Researcher: The target is an excinuclease ABC C subunit domain-containing protein from Cyanophyceae.

Target sequence: MWSIYMIRCGDNSLYTGISNNVAKRFEVHQLAGAKASKYTKTRHPLQLVFTAEIGDRSAALSAEYRLKKISKSNKELLIIGKKSLARLGII

Starting minibinder: SEAEKRRAQQAVSLMVNRATIRLLRIKAERGLKSFIKNAALRRLNEARNSITRLIAAGRPRAVERGIRELRVLIADLRRELREAPQ

Co-folded model of the target and the binder:
Amino acid sequence: MWSIYMIRCGDNSLYTGISNNVAKRFEVHQLAGAKASKYTKTRHPLQLVFTAEIGDRSAALSAEYRLKKISKSNKELLIIGKKSLARLGII
Amino acid sequence: SEAEKRRAQQAVSLMVNRATIRLLRIKAERGLKSFIKNAALRRLNEARNSITRLIAAGRPRAVERGIRELRVLIADLRRELREAPQ
Repeated sequence: MWSIYMIRCGDNSLYTGISNNVAKRFEVHQLAGAKASKYTKTRHPLQLVFTAEIGDRSAALSAEYRLKKISKSNKELLIIGKKSLARLGII
Repeated sequence: SEAEKRRAQQAVSLMVNRATIRLLRIKAERGLKSFIKNAALRRLNEARNSITRLIAAGRPRAVERGIRELRVLIADLRRELREAPQ
């Protein structure tokens, strides 16, 4: 089971990614070691603001691609629960 | 001071992030639907944001109350996720 997730960074930007274990992946981001994203390493504090189970890795990659293309304003609506992944055409 | 405000914000962020990891693990163990998990994340993130505003305003007693309320919220969310229907 692969999920998409979004992290709000200290500069208020949003980072998106996929993982088959979001808890472990978020912990990696928090530790800011070699396995963490270059983007999030320098933008602490981090806050997990969204996650959704998608399916296999191929489906999660497709959903991630679509999520990265939507506006920040629409990502914010997704985070506060006013829009859904389906409504935004991500799944 | 600004240094004290930064330290307080870092402590609150750490507290919330540890709780987030624990809640994600409960969800994974129970196979809960994503909307249940995202509702819990929203509640944690709103509490963090509220405390962040109190820190910025230099209101230490209100920050202390907010942190106590955050601990209660974390306990409530853990219980809710353990008891939620699959």

Modeller: All structures and binding effects discussed here are computed, not measured.

Researcher: What does L24Y/R48L do to the starting binder?

Modeller: It is predicted to weaken binding. On binder helix 1, Leu24 rests against target Val22, Ala23 and Leu48; tyrosine trades the Leu48 contact for Thr51. On helix 2, leucine still touches target Gln47 but cannot make Arg48's hydrogen bond to it. Either substitution could be responsible, and the starting design remains the baseline.

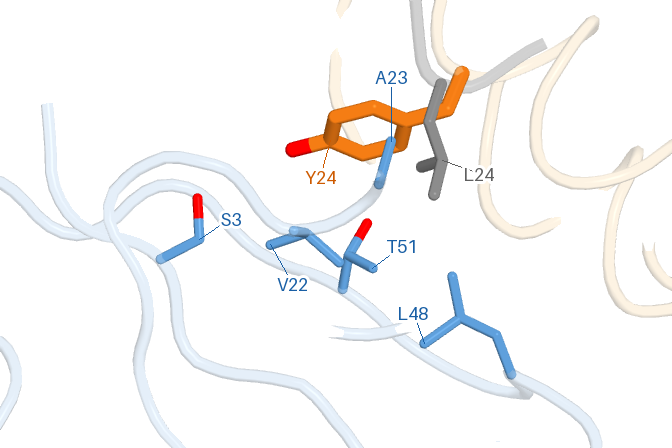
L24Y beside target Val22, Ala23, Leu48 and Thr51, with the old side chain gray, the new one orange and target residues blue. Each close-up shows one of several predicted models, with close polar atoms joined by dashes; the text counts only contacts that most of the models share.

Researcher: What about L32I, in a binder loop?

Modeller: The prediction is much weaker binding. Leu32 only grazes target Glu53, and isoleucine has no lasting contact. Nearby, binder Ser34 loses target Ala52 and Glu53, while Lys37 loses target Thr51. Branching closer to the backbone may change how the loop positions helix 2.

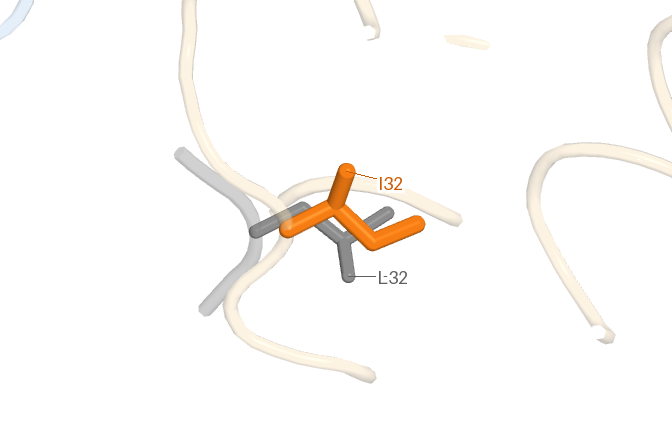
L32I, with no target residue close enough to draw.

Researcher: And N38H/L41E, both on helix 2?

Modeller: That pair is predicted to be harmful, and the binder sits differently. Asn38 lies against target Phe50 and hydrogen-bonds to the Thr51 backbone, while Leu41 covers target Leu48 and Phe50. Their replacements reach only target Gln47, histidine faintly and glutamate through a hydrogen bond. A charge may suit that hydrophobic patch poorly, though its effect isn't isolated.

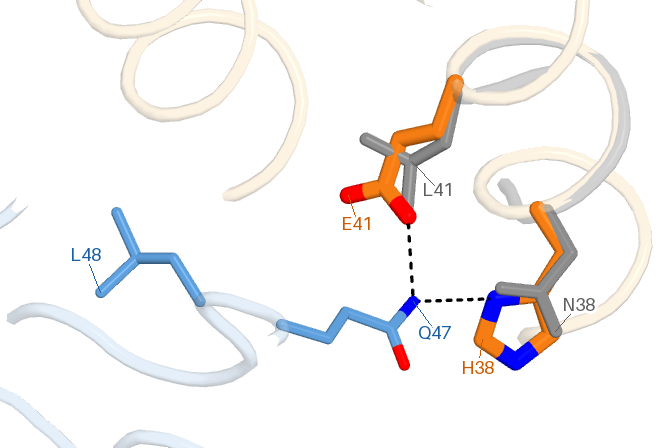
N38H/L41E near target Gln47 and Leu48, with the old binder laid onto the new pose.

Researcher: How does L24Y/S34R fare?

Modeller: Binding is predicted to weaken. Tyr24 keeps target Ala23 and Leu48 and hydrogen-bonds to Thr51, but loses Val22. On helix 2, the small Ser34 touches target Ala52 and bonds to the Glu53 backbone, whereas the long arginine finds no stable partner. A new hydrogen bond need not make up for losses elsewhere.

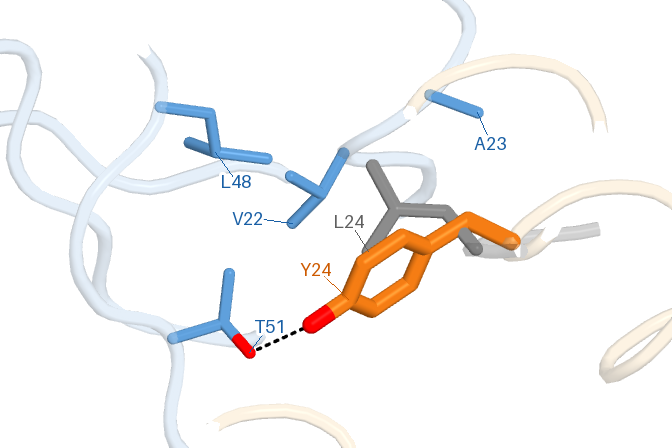
L24Y among target Val22, Ala23, Leu48 and Thr51.

Researcher: What happens with L41F/R48K?

Modeller: This variant is predicted to be harmful. Lysine preserves Arg48's interactions with target Gln47. Phe41 keeps target Leu48 but exchanges Phe50 for Val49 and Thr51, and binder Ser34 loses its hold on the target strand. The larger ring might displace helix 2, but lysine could also contribute.

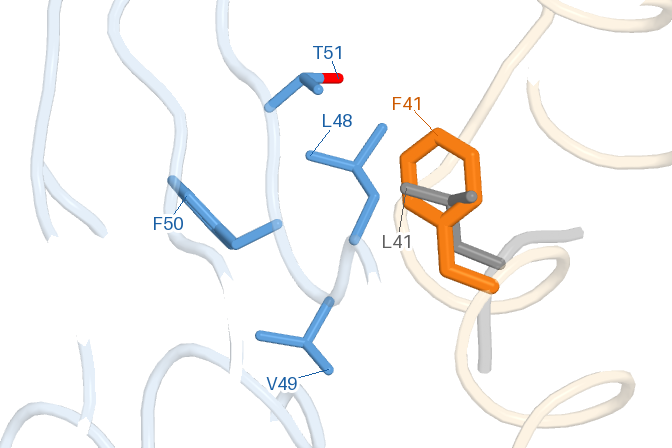
L41F with target Leu48, Val49, Phe50 and Thr51.

Researcher: And I21F, on helix 1?

Modeller: It is predicted to weaken binding greatly. Ile21 sits against Phe26 and Glu27 on a target helix, while phenylalanine meets Ala23 instead. Binder Arg25 also loses its salt bridge to target Glu27, and binder Asn17 its bond to the target Leu46 backbone. The ring seems too bulky to fit without disturbing its neighbours.

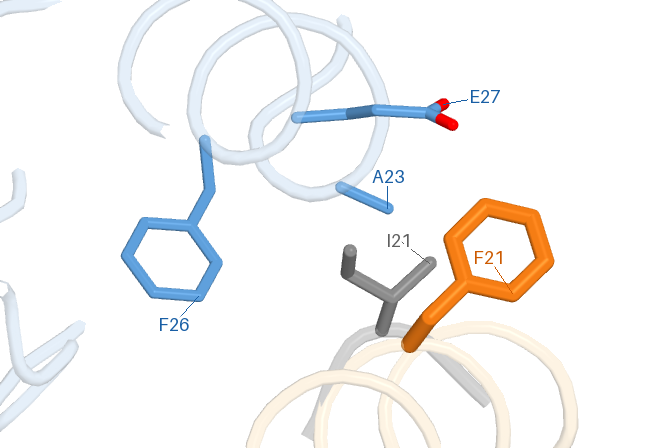
I21F beside target Ala23, Phe26 and Glu27.

Researcher: What does R42N/R48K give?

Modeller: Weaker predicted binding. On helix 2, Arg42 leans on target Ile80; the shorter asparagine bonds to the Ile79 backbone instead. Lys48 retains target Gln47. Binder Lys37 gains a hydrogen bond to target Thr51, but Ser34 and Leu41 part from target Ala52 and Phe50, respectively. Lost packing may outweigh the polar gains.

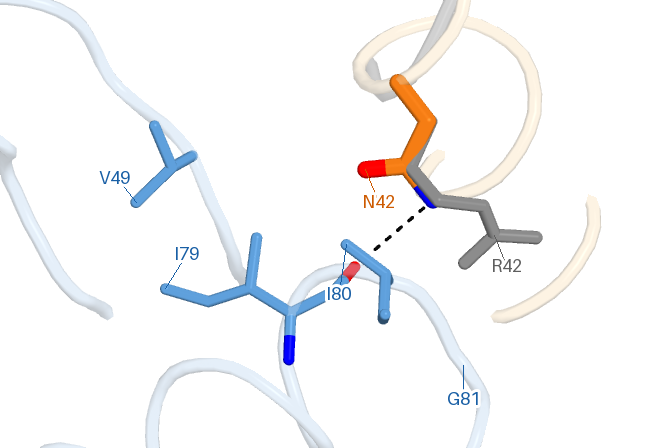
R42N near target Val49, Ile79, Ile80 and Gly81.

Researcher: How about I21V?

Modeller: It is predicted to be harmless, with no gain, so the baseline keeps isoleucine. Valine, one carbon smaller and similarly branched, stays against target Glu27 but no longer reaches Phe26. This position apparently tolerates a little less bulk.

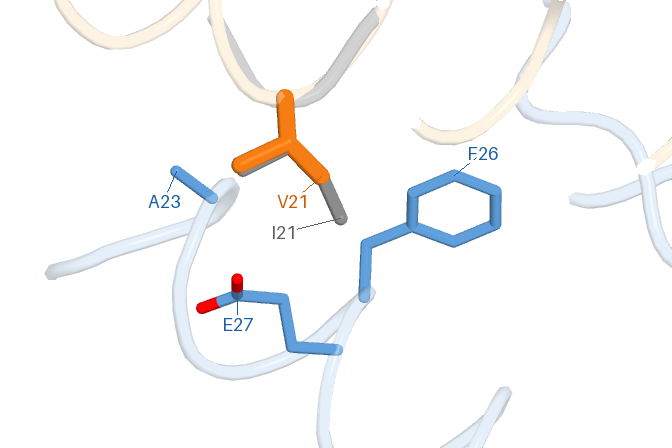
I21V with target Ala23, Phe26 and Glu27.

Researcher: And L24A?

Modeller: That is predicted to be very harmful. The binder can no longer be placed reliably on the target, so there are no new contacts to interpret. In this baseline, it plausibly depends on leucine's hydrophobic reach across target Val22, Ala23 and Leu48.

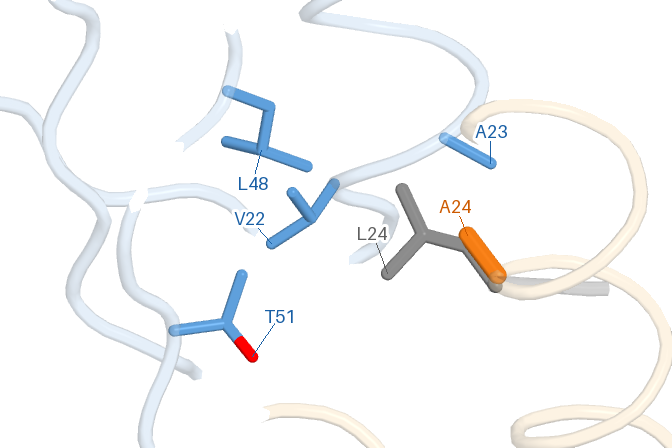
L24A alongside target Val22, Ala23, Leu48 and Thr51.

Researcher: What about S34D/E46S, on helix 2?

Modeller: The pair is predicted to strengthen binding and becomes the baseline. Asp34 keeps serine's contacts with target Ala52 and the Glu53 backbone, despite Glu53's like charge. Binder position 46 has no persistent contact before or after. Lys37 switches from packing to hydrogen bonding with target Thr51, while Asn17 loses its bond to target Gln30 and Leu41 leaves target Leu48. These mixed changes don't clearly explain the gain.

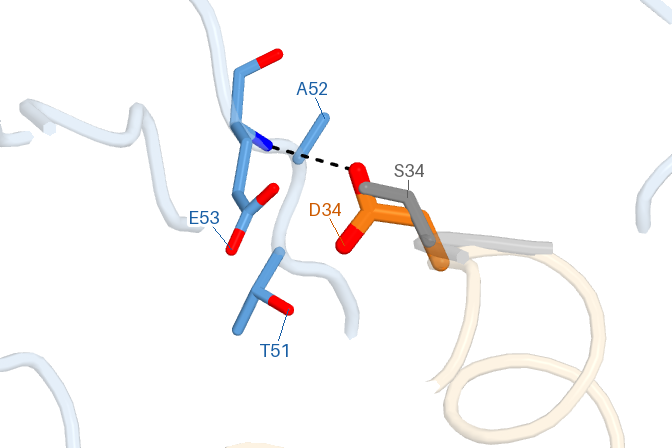
S34D beside target Thr51, Ala52 and Glu53.

Researcher: What does I21Y do on that baseline?

Modeller: Predicted binding weakens sharply. Like phenylalanine, tyrosine gives up target Phe26 and Glu27 for Ala23. Binder Asn17 regains its bond to target Gln30, but Leu24 loses target Val22, and Asn45 its bond to the target Leu48 backbone. With valine tolerated and both rings costly, size is the likely problem.

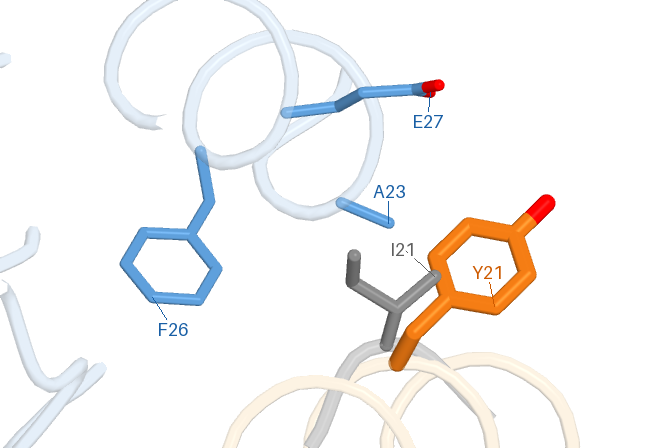
I21Y near target Ala23, Phe26 and Glu27.

Researcher: And K27H/K37Y?

Modeller: Predicted binding is about unchanged, and the baseline stays. On helix 1, histidine replaces Lys27's salt bridge to target Glu53 with simple contact. Tyr37 lies against target Thr51 without lysine's hydrogen bonds, and binder Leu41 picks up target Leu48 and Val49. Added packing may offset the lost polar interactions.

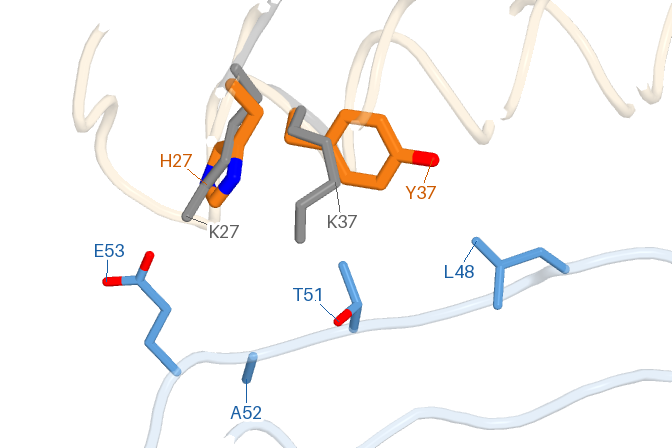
K27H/K37Y with target Leu48, Thr51, Ala52 and Glu53.

Researcher: How does N17S/N45T come out?

Modeller: It is predicted to be very harmful. Asn17 on helix 1 and Asn45 on helix 2 hydrogen-bond to the target backbone at Leu46 and Leu48, respectively. Ser17 still meets target Phe26 and Gln30, even bonding to the latter, and Thr45 keeps target Gln47, but both backbone bonds vanish. The shorter side chains probably cannot reach, though which substitution costs more is unresolved.

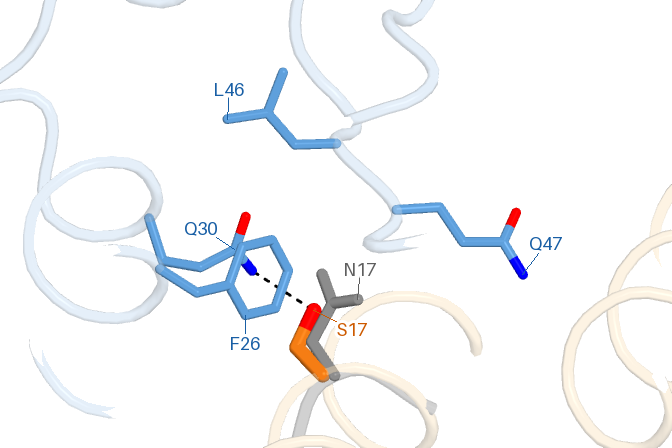
N17S among target Phe26, Gln30, Leu46 and Gln47.

Researcher: What about S13A/R48Q?

Modeller: This variant is predicted to be helpful, and both substitutions carry forward. On helix 1, alanine brushes target Pro45 just as serine does. Arg48 touches target Gln47 without a hydrogen bond in the preceding baseline; glutamine's amide supplies one. Binder Leu41 also regains target Leu48. Those changes may help, but neither substitution can be credited alone.

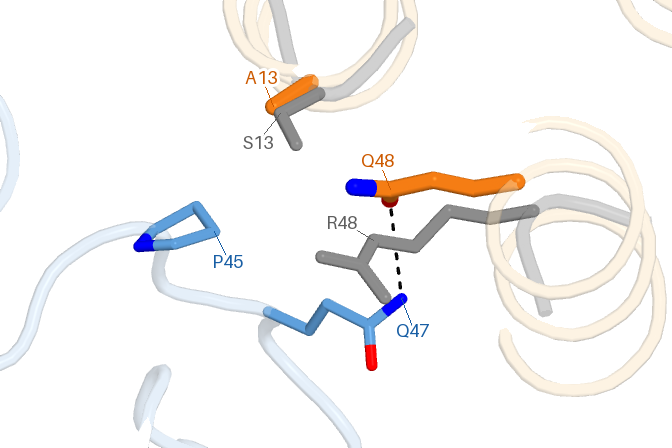
S13A/R48Q with target Pro45 and Gln47.

Researcher: And K37M?

Modeller: Methionine is predicted to strengthen binding and joins the baseline. Lys37 hydrogen-bonds to the side chain and backbone of target Thr51, whereas Met37 simply nestles against that residue. A flexible, uncharged chain may suit threonine's methyl group while avoiding the cost of partly burying a charge.

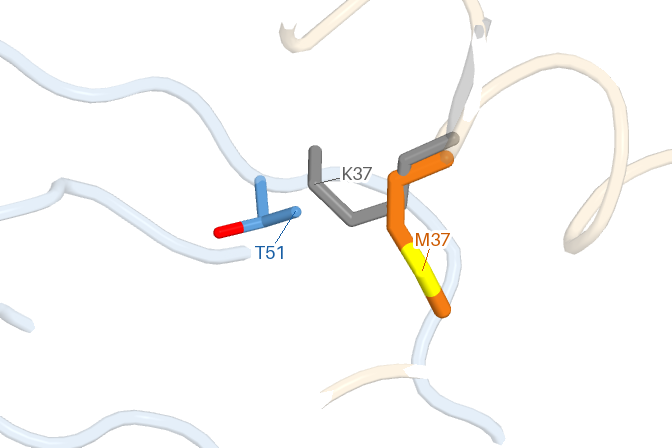
K37M next to target Thr51.

Researcher: What happens with L24A/N38R?

Modeller: The pair is predicted to be harmless but no better, so it isn't kept. Ala24 retains only target Ala23, while Arg38 preserves asparagine's contacts with target Phe50 and the Thr51 backbone. Binder Asp34 gains packing against target Glu53, and Met37 loses target Thr51. The contacts don't explain why alanine is tolerated here; arginine or the accumulated substitutions may compensate.

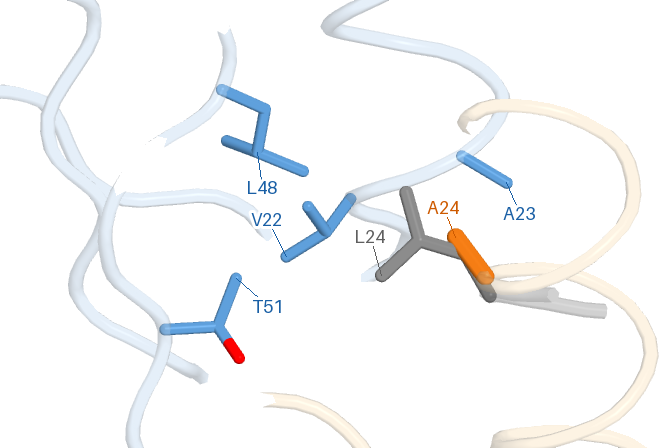
L24A near target Val22, Ala23, Leu48 and Thr51.

Researcher: Which design is best overall?

Modeller: The one carrying S13A/S34D/K37M/E46S/R48Q. It is predicted to bind far better than the start, with a confidently modelled interface.

Final sequence: SEAEKRRAQQAVALMVNRATIRLLRIKAERGLKDFIMNAALRRLNSAQNSITRLIAAGRPRAVERGIRELRVLIADLRRELREAPQ

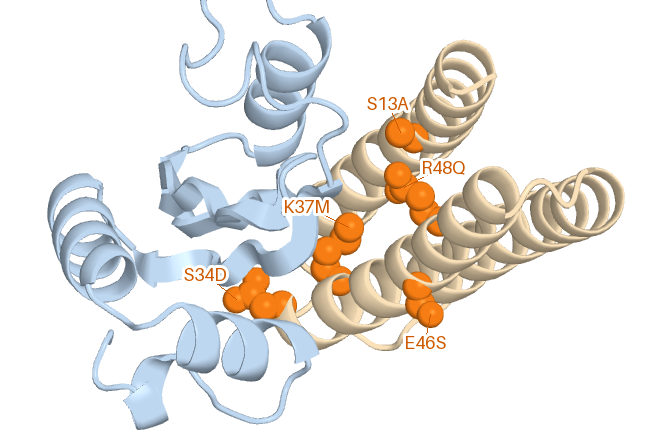
The final complex, with the target pale blue, the binder pale orange and side chains that differ from the start as orange spheres.

Researcher: What does this target want from a binder?

Modeller: On helix 1, the predictions favor compact side chains against the target helix: Thr20 beside target Phe26, isoleucine or valine at 21, and leucine at 24, although the need for that leucine depends on context. Binder Arg25 and Lys27 supply positive partners for target Glu27 and Glu53.

They also favor hydrogen bonds to the target backbone from Leu46 to Glu53, made by binder Asn17, Asn45, Asn38 and Asp34, with arginine tolerated at 38 in one pairing. Alongside these, Met37 and Leu41 provide nonpolar contact, Arg42 reaches target Ile80, and Gln48 pairs with target Gln47. Asp34 and Gln48 are supported only together with Ser46 and Ala13, respectively.

The clearest things to avoid in the binder are aromatic rings at 21, isoleucine at loop position 32, and shortening Asn17 and Asn45 together. Tyrosine at 24, arginine at 34, asparagine at 42, and glutamate or phenylalanine at 41 also look unfavorable in the predictions, though each appears only in paired substitutions.